Student: The target is the iron-sulfur cluster assembly protein CyaY from Myxococcia: MAASKYRERARQTMTAIVSAFDDVDADDVDVEEAGDVIHLRFRGGSRCVINTQSPVEQIWLAGEGRGWHFSYDETHGKWVSDKDSDEELFAVIARITKNAVSIDLTF

The starting binder is a nanobody: QVQLVETGGGLVQAGGSLRLSCAASGSSVRMVAAGWFRQAPGKEREFVATIDTDDGSTYYADSVKGRFTISRDNGKNMVYLQMHSLKPEDTAIYYCAAMLVDVDNPYNAGSYWGQGTQVTVSS

Here is the predicted structure of the unmutated complex.
């Protein structure tokens, strides 16, 4: 069924985000996953929050005082911002993490 | 306690207009990603419009393009849905959803849904 494609991809994506922090010290980044929401809490008090938004088939992200709406680009196999196709979800998370705690993430 | 509250729903004749408002509670809270969704009886919740609260970029469902306008007032921490040329098929509970940040209390950052406001469009 076509509707399950989004759900499977979103779940895989959220799992990949959490897994990217497996080797990161919890004192630098505290990762909490609750339902369809991930909270990244950085040393120094800042946050990045990621959630699935199923009715619009997007992933929403809040960080650095900004918000993003990402849609899946089937052609390139990645989640891209709906206002700037050069902004990709994993790259945005990596940039926010680097800015907050100087850690280089790889996905 | 941080909440989103929708107002502005009601009963309106076909062809009429309504303006929905979504307010985030809390003086230090700011919306950073927001949208309107709706759910008609017996149907799944569907996307209506989203807005990037930084630069004002908007995106609409095809069924509402040209009739509905999403907008923001960052100073009042408000998001609006202006609805014109309403049709009976626009009848639904309208929900605001947003991601919020809290400059004074970062632990309040998160994803929120409002309780909904009823819009009924009669023939």

With each chain numbered sequentially, not by an antibody scheme, where do they meet?

Tutor: The structures and outcomes here are all computed rather than measured, so they may be mistaken. The nanobody covers target strands bearing Arg47, Val49, Asn51, Trp60, Ala62, Arg66 and His69, with Pro55, Val56 and Lys83 nearby. Its three CDR loops take part, as do its framework residues Phe37 and Phe47.

Student: The first trial puts histidine in place of Asp54, in the binder's CDR2. What happens?

Tutor: Predicted affinity is lower. Aspartate forms a salt bridge with target Arg66, which a mostly neutral histidine probably cannot replace. The variant has no reliable pose, and the starting design remains the running best.

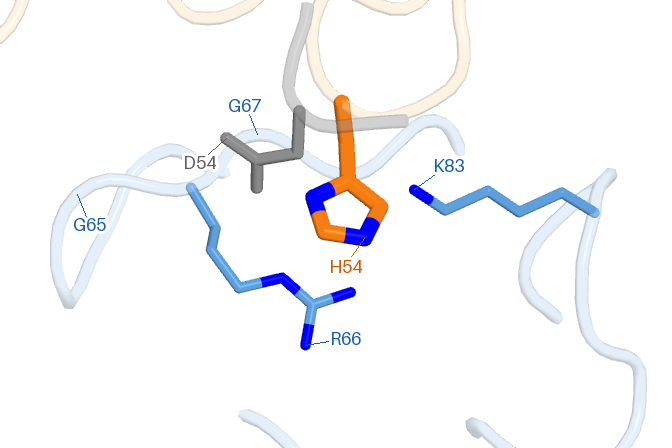
Histidine in place of Asp54 near target Arg66 and Lys83, with the old side chain gray, the new one orange and target residues blue. Only one of the repeated predictions is pictured each time, with dashes for its possible hydrogen bonds; a bond that most other predictions lack is treated as absent in the text.

Student: And tryptophan in place of Asn108, in CDR3?

Tutor: Predicted affinity is essentially unchanged, so it is not kept. Asparagine makes no lasting contact, and tryptophan only grazes target Arg47. Binder Tyr107 gains packing against target Gly45 and Ser46 while binder Ala109 loses it against Arg47, perhaps an even trade.

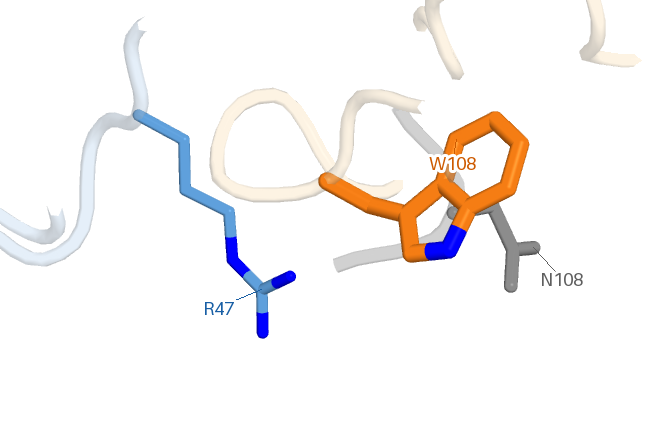
Tryptophan in place of Asn108 near target Arg47, with the old binder laid onto the new pose.

Student: What about serine in place of Ala33, in CDR1, with tryptophan in place of Met99, in CDR3?

Tutor: The pair is predicted to weaken binding greatly. Ala33 rests on target Trp60 and His69, and Met99 lies across target Val49, Trp60, Leu61 and Ala62. A rigid indole may not fit where flexible methionine does, but no credible pose emerges and neither substitution is tested alone.

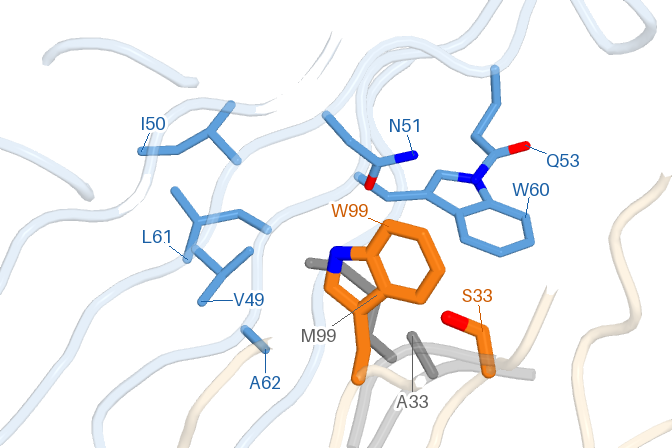
Serine in place of Ala33 and tryptophan in place of Met99, with target Val49, Trp60 and Ala62.

Student: Suppose CDR3 takes proline in place of both Ala109 and Ser111.

Tutor: The predicted effect is strongly negative, with no dependable pose. Ala109 hydrogen-bonds through its backbone to target Arg47, and Ser111 sits against target Asn51. Proline restricts the backbone and lacks an amide hydrogen, so either one could disturb the loop.

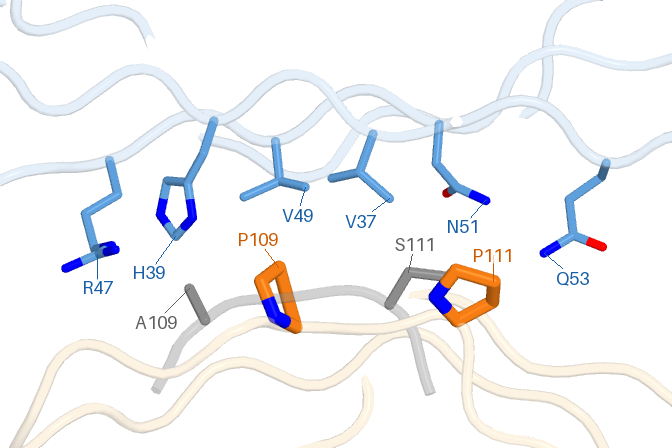
Proline in place of Ala109 and Ser111, with target Arg47, Val49 and Asn51.

Student: Tyrosine in place of Ala34, in CDR1?

Tutor: Predicted affinity is much lower, and the pose is uncertain. Alanine only brushes target Trp60 and His69, so lost contacts explain little. There may be no room for a ring.

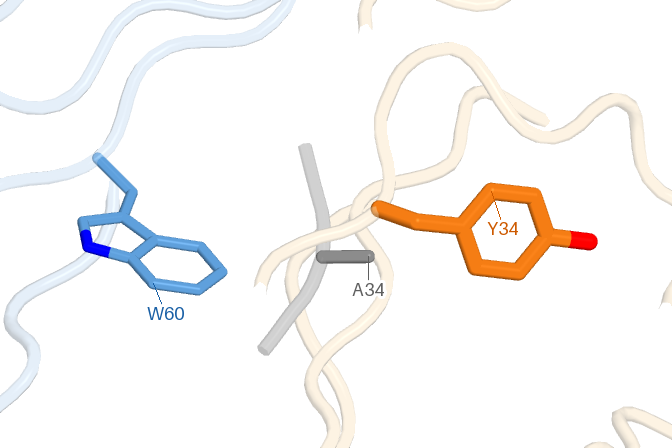
Tyrosine in place of Ala34, with target Trp60.

Student: Tyrosine in place of Ser57, in CDR2?

Tutor: That is predicted to strengthen binding greatly, and it becomes the running best. Serine hardly reaches target Lys83. Tyrosine packs against target Asp82 and Lys83 and hydrogen-bonds to the Asp82 backbone. Its long ring and polar tip seem to suit this loop, although binder Ala109 loses packing on target Arg47.

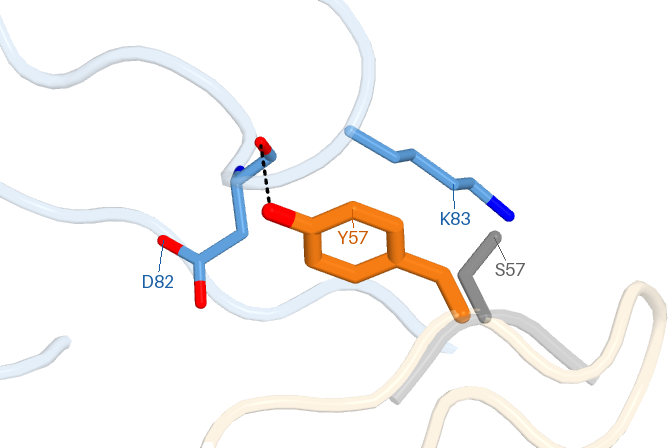
Tyrosine in place of Ser57, with target Asp82 and Lys83.

Student: With Tyr57 carried forward, how does phenylalanine in place of Ser111 fare?

Tutor: Predicted affinity is far lower. Serine packs against target Asn51 and hydrogen-bonds to it. Phenylalanine's side chain cannot make that bond, which may matter, though there is no trustworthy pose to inspect.

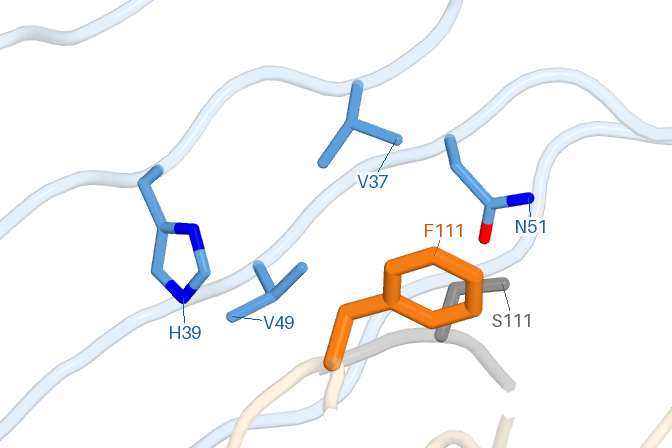
Phenylalanine in place of Ser111, with target Val37, Val49 and Asn51.

Student: And histidine in place of Asp54, on this new background?

Tutor: The predicted effect is strongly negative. Here aspartate forms salt bridges with target Arg66 and Lys83, whereas histidine merely leans on Arg66. Binder Val101 also leaves target Gly65. Both histidine trials suggest that this basic patch prefers a negative charge.

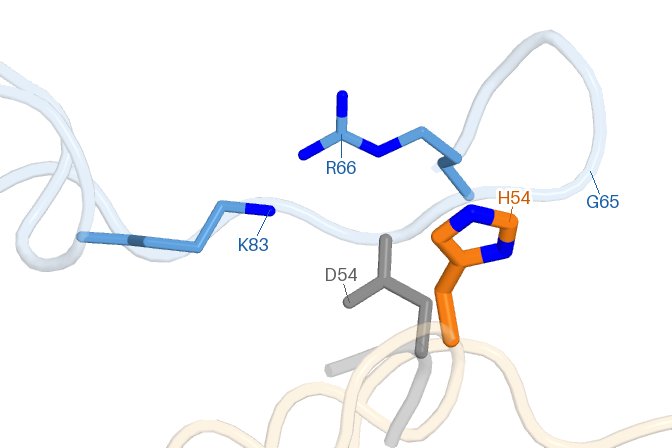
Histidine in place of Asp54, with target Gly65, Arg66 and Lys83.

Student: What does tryptophan in place of Tyr59, also in CDR2, do?

Tutor: It is predicted to weaken binding sharply. Tyrosine lightly touches target Val56 and Asp82, and tryptophan skims only Asp82. So small a change in contacts does not explain the result.

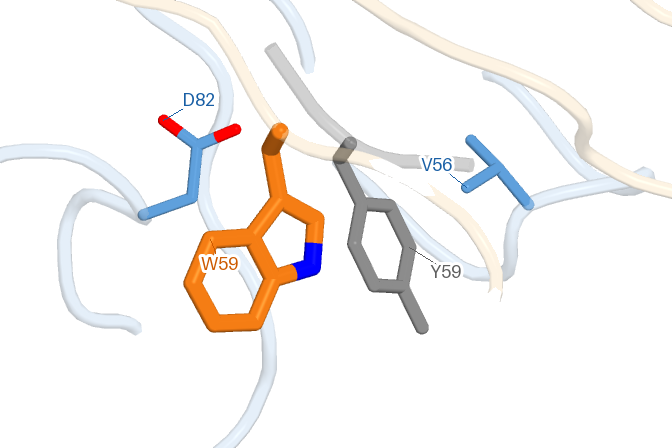
Tryptophan in place of Tyr59, with target Val56 and Asp82.

Student: Leucine in place of Ala97, at the base of CDR3?

Tutor: Predicted affinity is much lower, with no convincing pose. Alanine already sits against target Trp60, so a larger side chain probably crowds the ring.

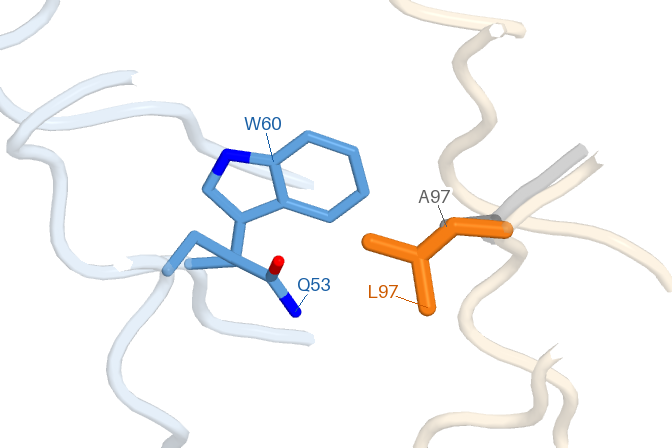
Leucine in place of Ala97, with target Gln53 and Trp60.

Student: Isoleucine in place of Ala33?

Tutor: Predicted affinity is higher, making this the running best. Alanine now contacts target Gly67 and His69, and isoleucine adds Trp60 and Trp68, apparently filling spare room on an aromatic surface. Binder Tyr57 gains target His69 but loses its hydrogen bond to Asp82. Binder Phe37 and Asp52 lose packing on target Val56 and Lys83, respectively.

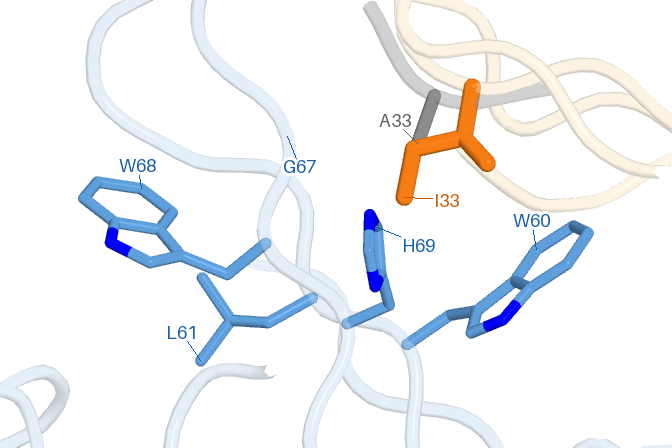
Isoleucine in place of Ala33, with target Trp60, Gly67, Trp68 and His69.

Student: Keeping Ile33, what about isoleucine in place of Asp52, in CDR2, with serine in place of Leu100, in CDR3?

Tutor: The predicted effect is positive, and both join the running best. Asp52 has a hydrogen bond to target His69 and a salt bridge to target Lys83. Isoleucine gives those up and packs against target Gly67 and His69, while binder Thr50 takes over hydrogen bonding to His69. Position 100 only grazes the target, at Ala62 before and Val49 after. That suggests Ile52 matters more, but no variant separates them.

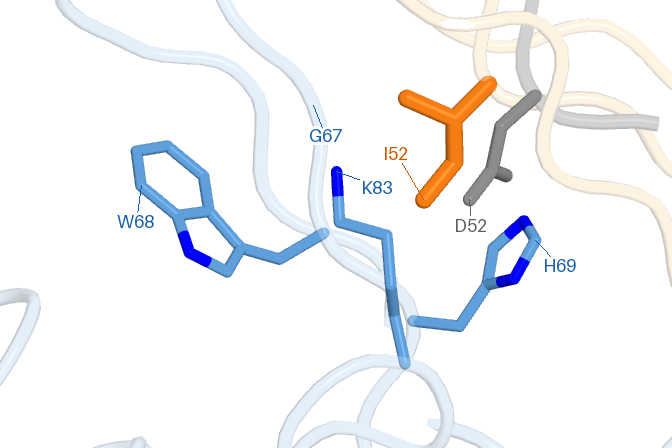
Isoleucine in place of Asp52, with target Gly67, His69 and Lys83.

Student: Next comes serine in place of Tyr57, with tyrosine in place of Ser111.

Tutor: Together they are predicted to weaken binding greatly. Tyr57, which in the running best again hydrogen-bonds to target Asp82 and packs against His69, Asp82 and Lys83, gives way to a serine that scarcely reaches Asp82. Tyr111 keeps serine's bond to target Asn51, adds one to Gln53 and touches Val37. A ring can apparently fit there, but the pair does not show whether it helps.

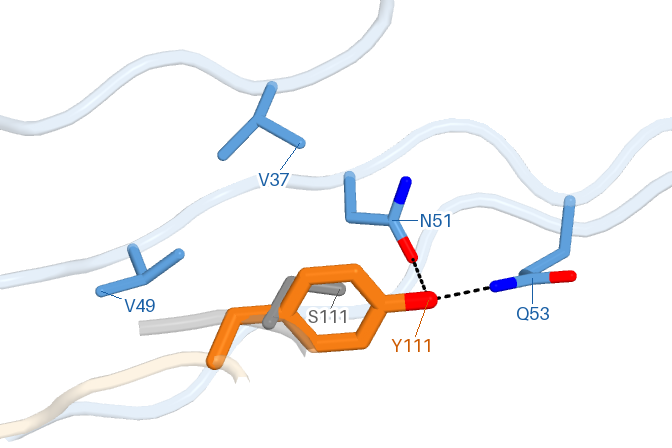
Tyrosine in place of Ser111, with target Val37, Asn51 and Gln53.

Student: Tyrosine in place of Thr50, in CDR2?

Tutor: Predicted affinity is far lower. Tyrosine retains threonine's contacts with target Trp60 and His69, reaches Val56 and hydrogen-bonds to Gln58. However, binder Val32 loses target Ala62, binder Met99 loses target Ile50, and Tyr57 loses its hydrogen bond. The ring may gain its contacts by displacing others.

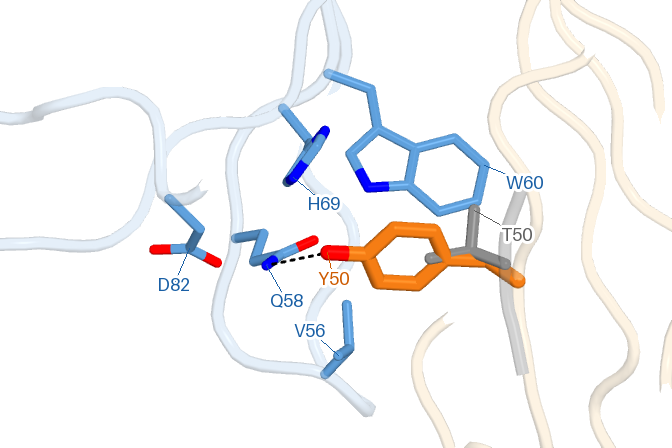
Tyrosine in place of Thr50, with target Val56, Gln58, Trp60 and His69.

Student: And serine in place of Tyr57 by itself?

Tutor: The predicted effect is strongly negative. Serine touches target Lys83 but loses His69 and Asp82, and binder Arg30 and Val101 both let go of target Gly65. This reversal alone could account for the result of the pair that included Tyr111.

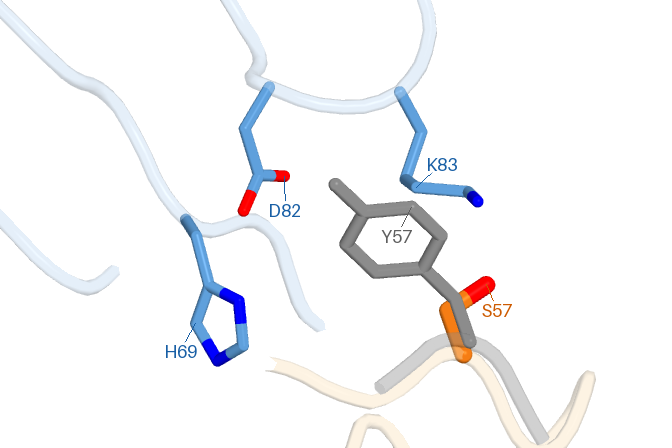
Serine in place of Tyr57, with target His69, Asp82 and Lys83.

Student: Valine in place of Ile51, in CDR2?

Tutor: The predicted effect is about neutral, and the running best keeps Ile51. Neither side chain holds a contact with the target, so trimming a carbon plausibly matters little.

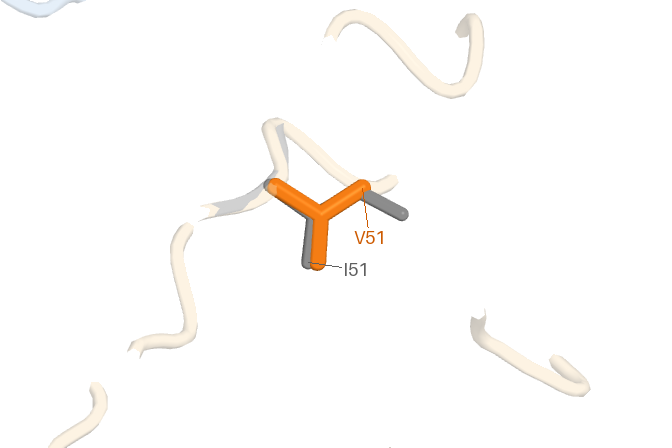
Valine in place of Ile51, with no target residue close enough to draw.

Student: What about serine in place of Arg30 with glycine in place of Val32, both in CDR1?

Tutor: Predicted affinity is much lower. Arg30 hydrogen-bonds to the backbone of target Gly65, and Val32 lies against target Ala62 and Arg66. Neither shorter replacement keeps hold, and binder Val101 and Ser111 lose packing too. The cost cannot be assigned to either substitution alone.

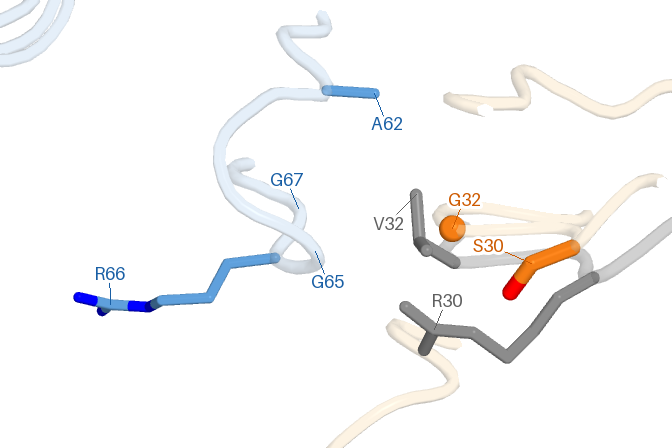
Serine in place of Arg30 and glycine in place of Val32, with target Ala62, Gly65 and Arg66.

Student: Arginine in place of Gly35, in the same loop?

Tutor: It is predicted to weaken binding severely, leaving no reliable pose. Glycine just touches target Trp60, and a long, charged side chain probably has nowhere to go.

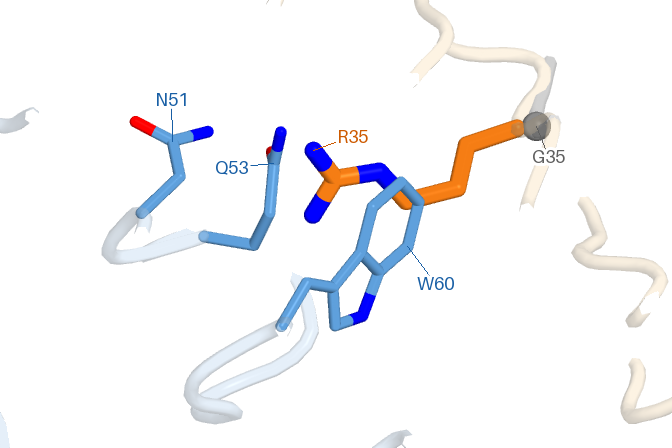
Arginine in place of Gly35, laid onto the earlier design's pose, with target Asn51, Gln53 and Trp60.

Student: And proline in place of Ile33?

Tutor: The predicted effect is strongly negative. Proline keeps the contacts isoleucine now has, target Trp60 and Gly67, and adds Ala62 and His69. Yet binder Val32 loses Ala62, Thr50 loses its hydrogen bond to His69, and Tyr57 stops packing there. The constrained backbone may unsettle its neighbors.

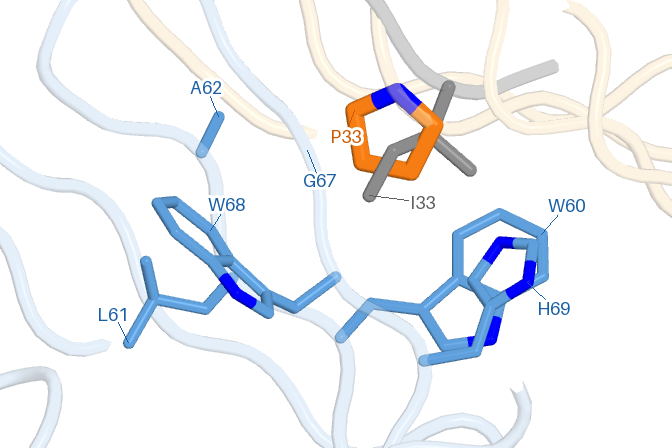
Proline in place of Ile33, with target Trp60, Ala62, Gly67 and His69.

Student: Which design is best overall?

Tutor: The one carrying Ile33, Ile52, Tyr57 and Ser100, with a confidently modelled interface and much higher predicted affinity than the start: QVQLVETGGGLVQAGGSLRLSCAASGSSVRMVIAGWFRQAPGKEREFVATIITDDGYTYYADSVKGRFTISRDNGKNMVYLQMHSLKPEDTAIYYCAAMSVDVDNPYNAGSYWGQGTQVTVSS

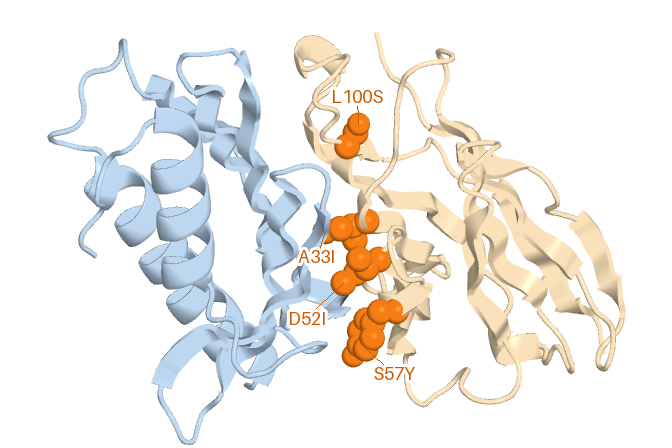
The whole final complex, with the target pale blue, the binder pale orange and side chains that differ from the start as orange spheres.

Student: So what does this target want from a binder?

Tutor: The predictions favor snug nonpolar cover of target Trp60 and its surroundings, from binder Ile33, Met99 and framework Phe37, with Ile52 against target Gly67 and His69, although Ile52 is tested only alongside Ser100. The clearest preference is tyrosine at binder position 57, reaching target Asp82 and Lys83.

Around that center, they favor keeping binder Thr50 and Ser111 as hydrogen-bonding partners for target His69 and Asn51, and Arg30 and Val32 along target Ala62 to Arg66. Acidic CDR2 residues suit the basic patch: Asp54 fares better than histidine, and binder Asp55 pairs with target Lys83 in the final model.

They disfavor bulk at binder positions 34, 35, 50 and 97, tryptophan at 59, phenylalanine at 111, and proline at 33 or at 109 and 111 together. Extra contacts from one side chain are no assurance of higher predicted affinity, especially when its neighbors lose theirs.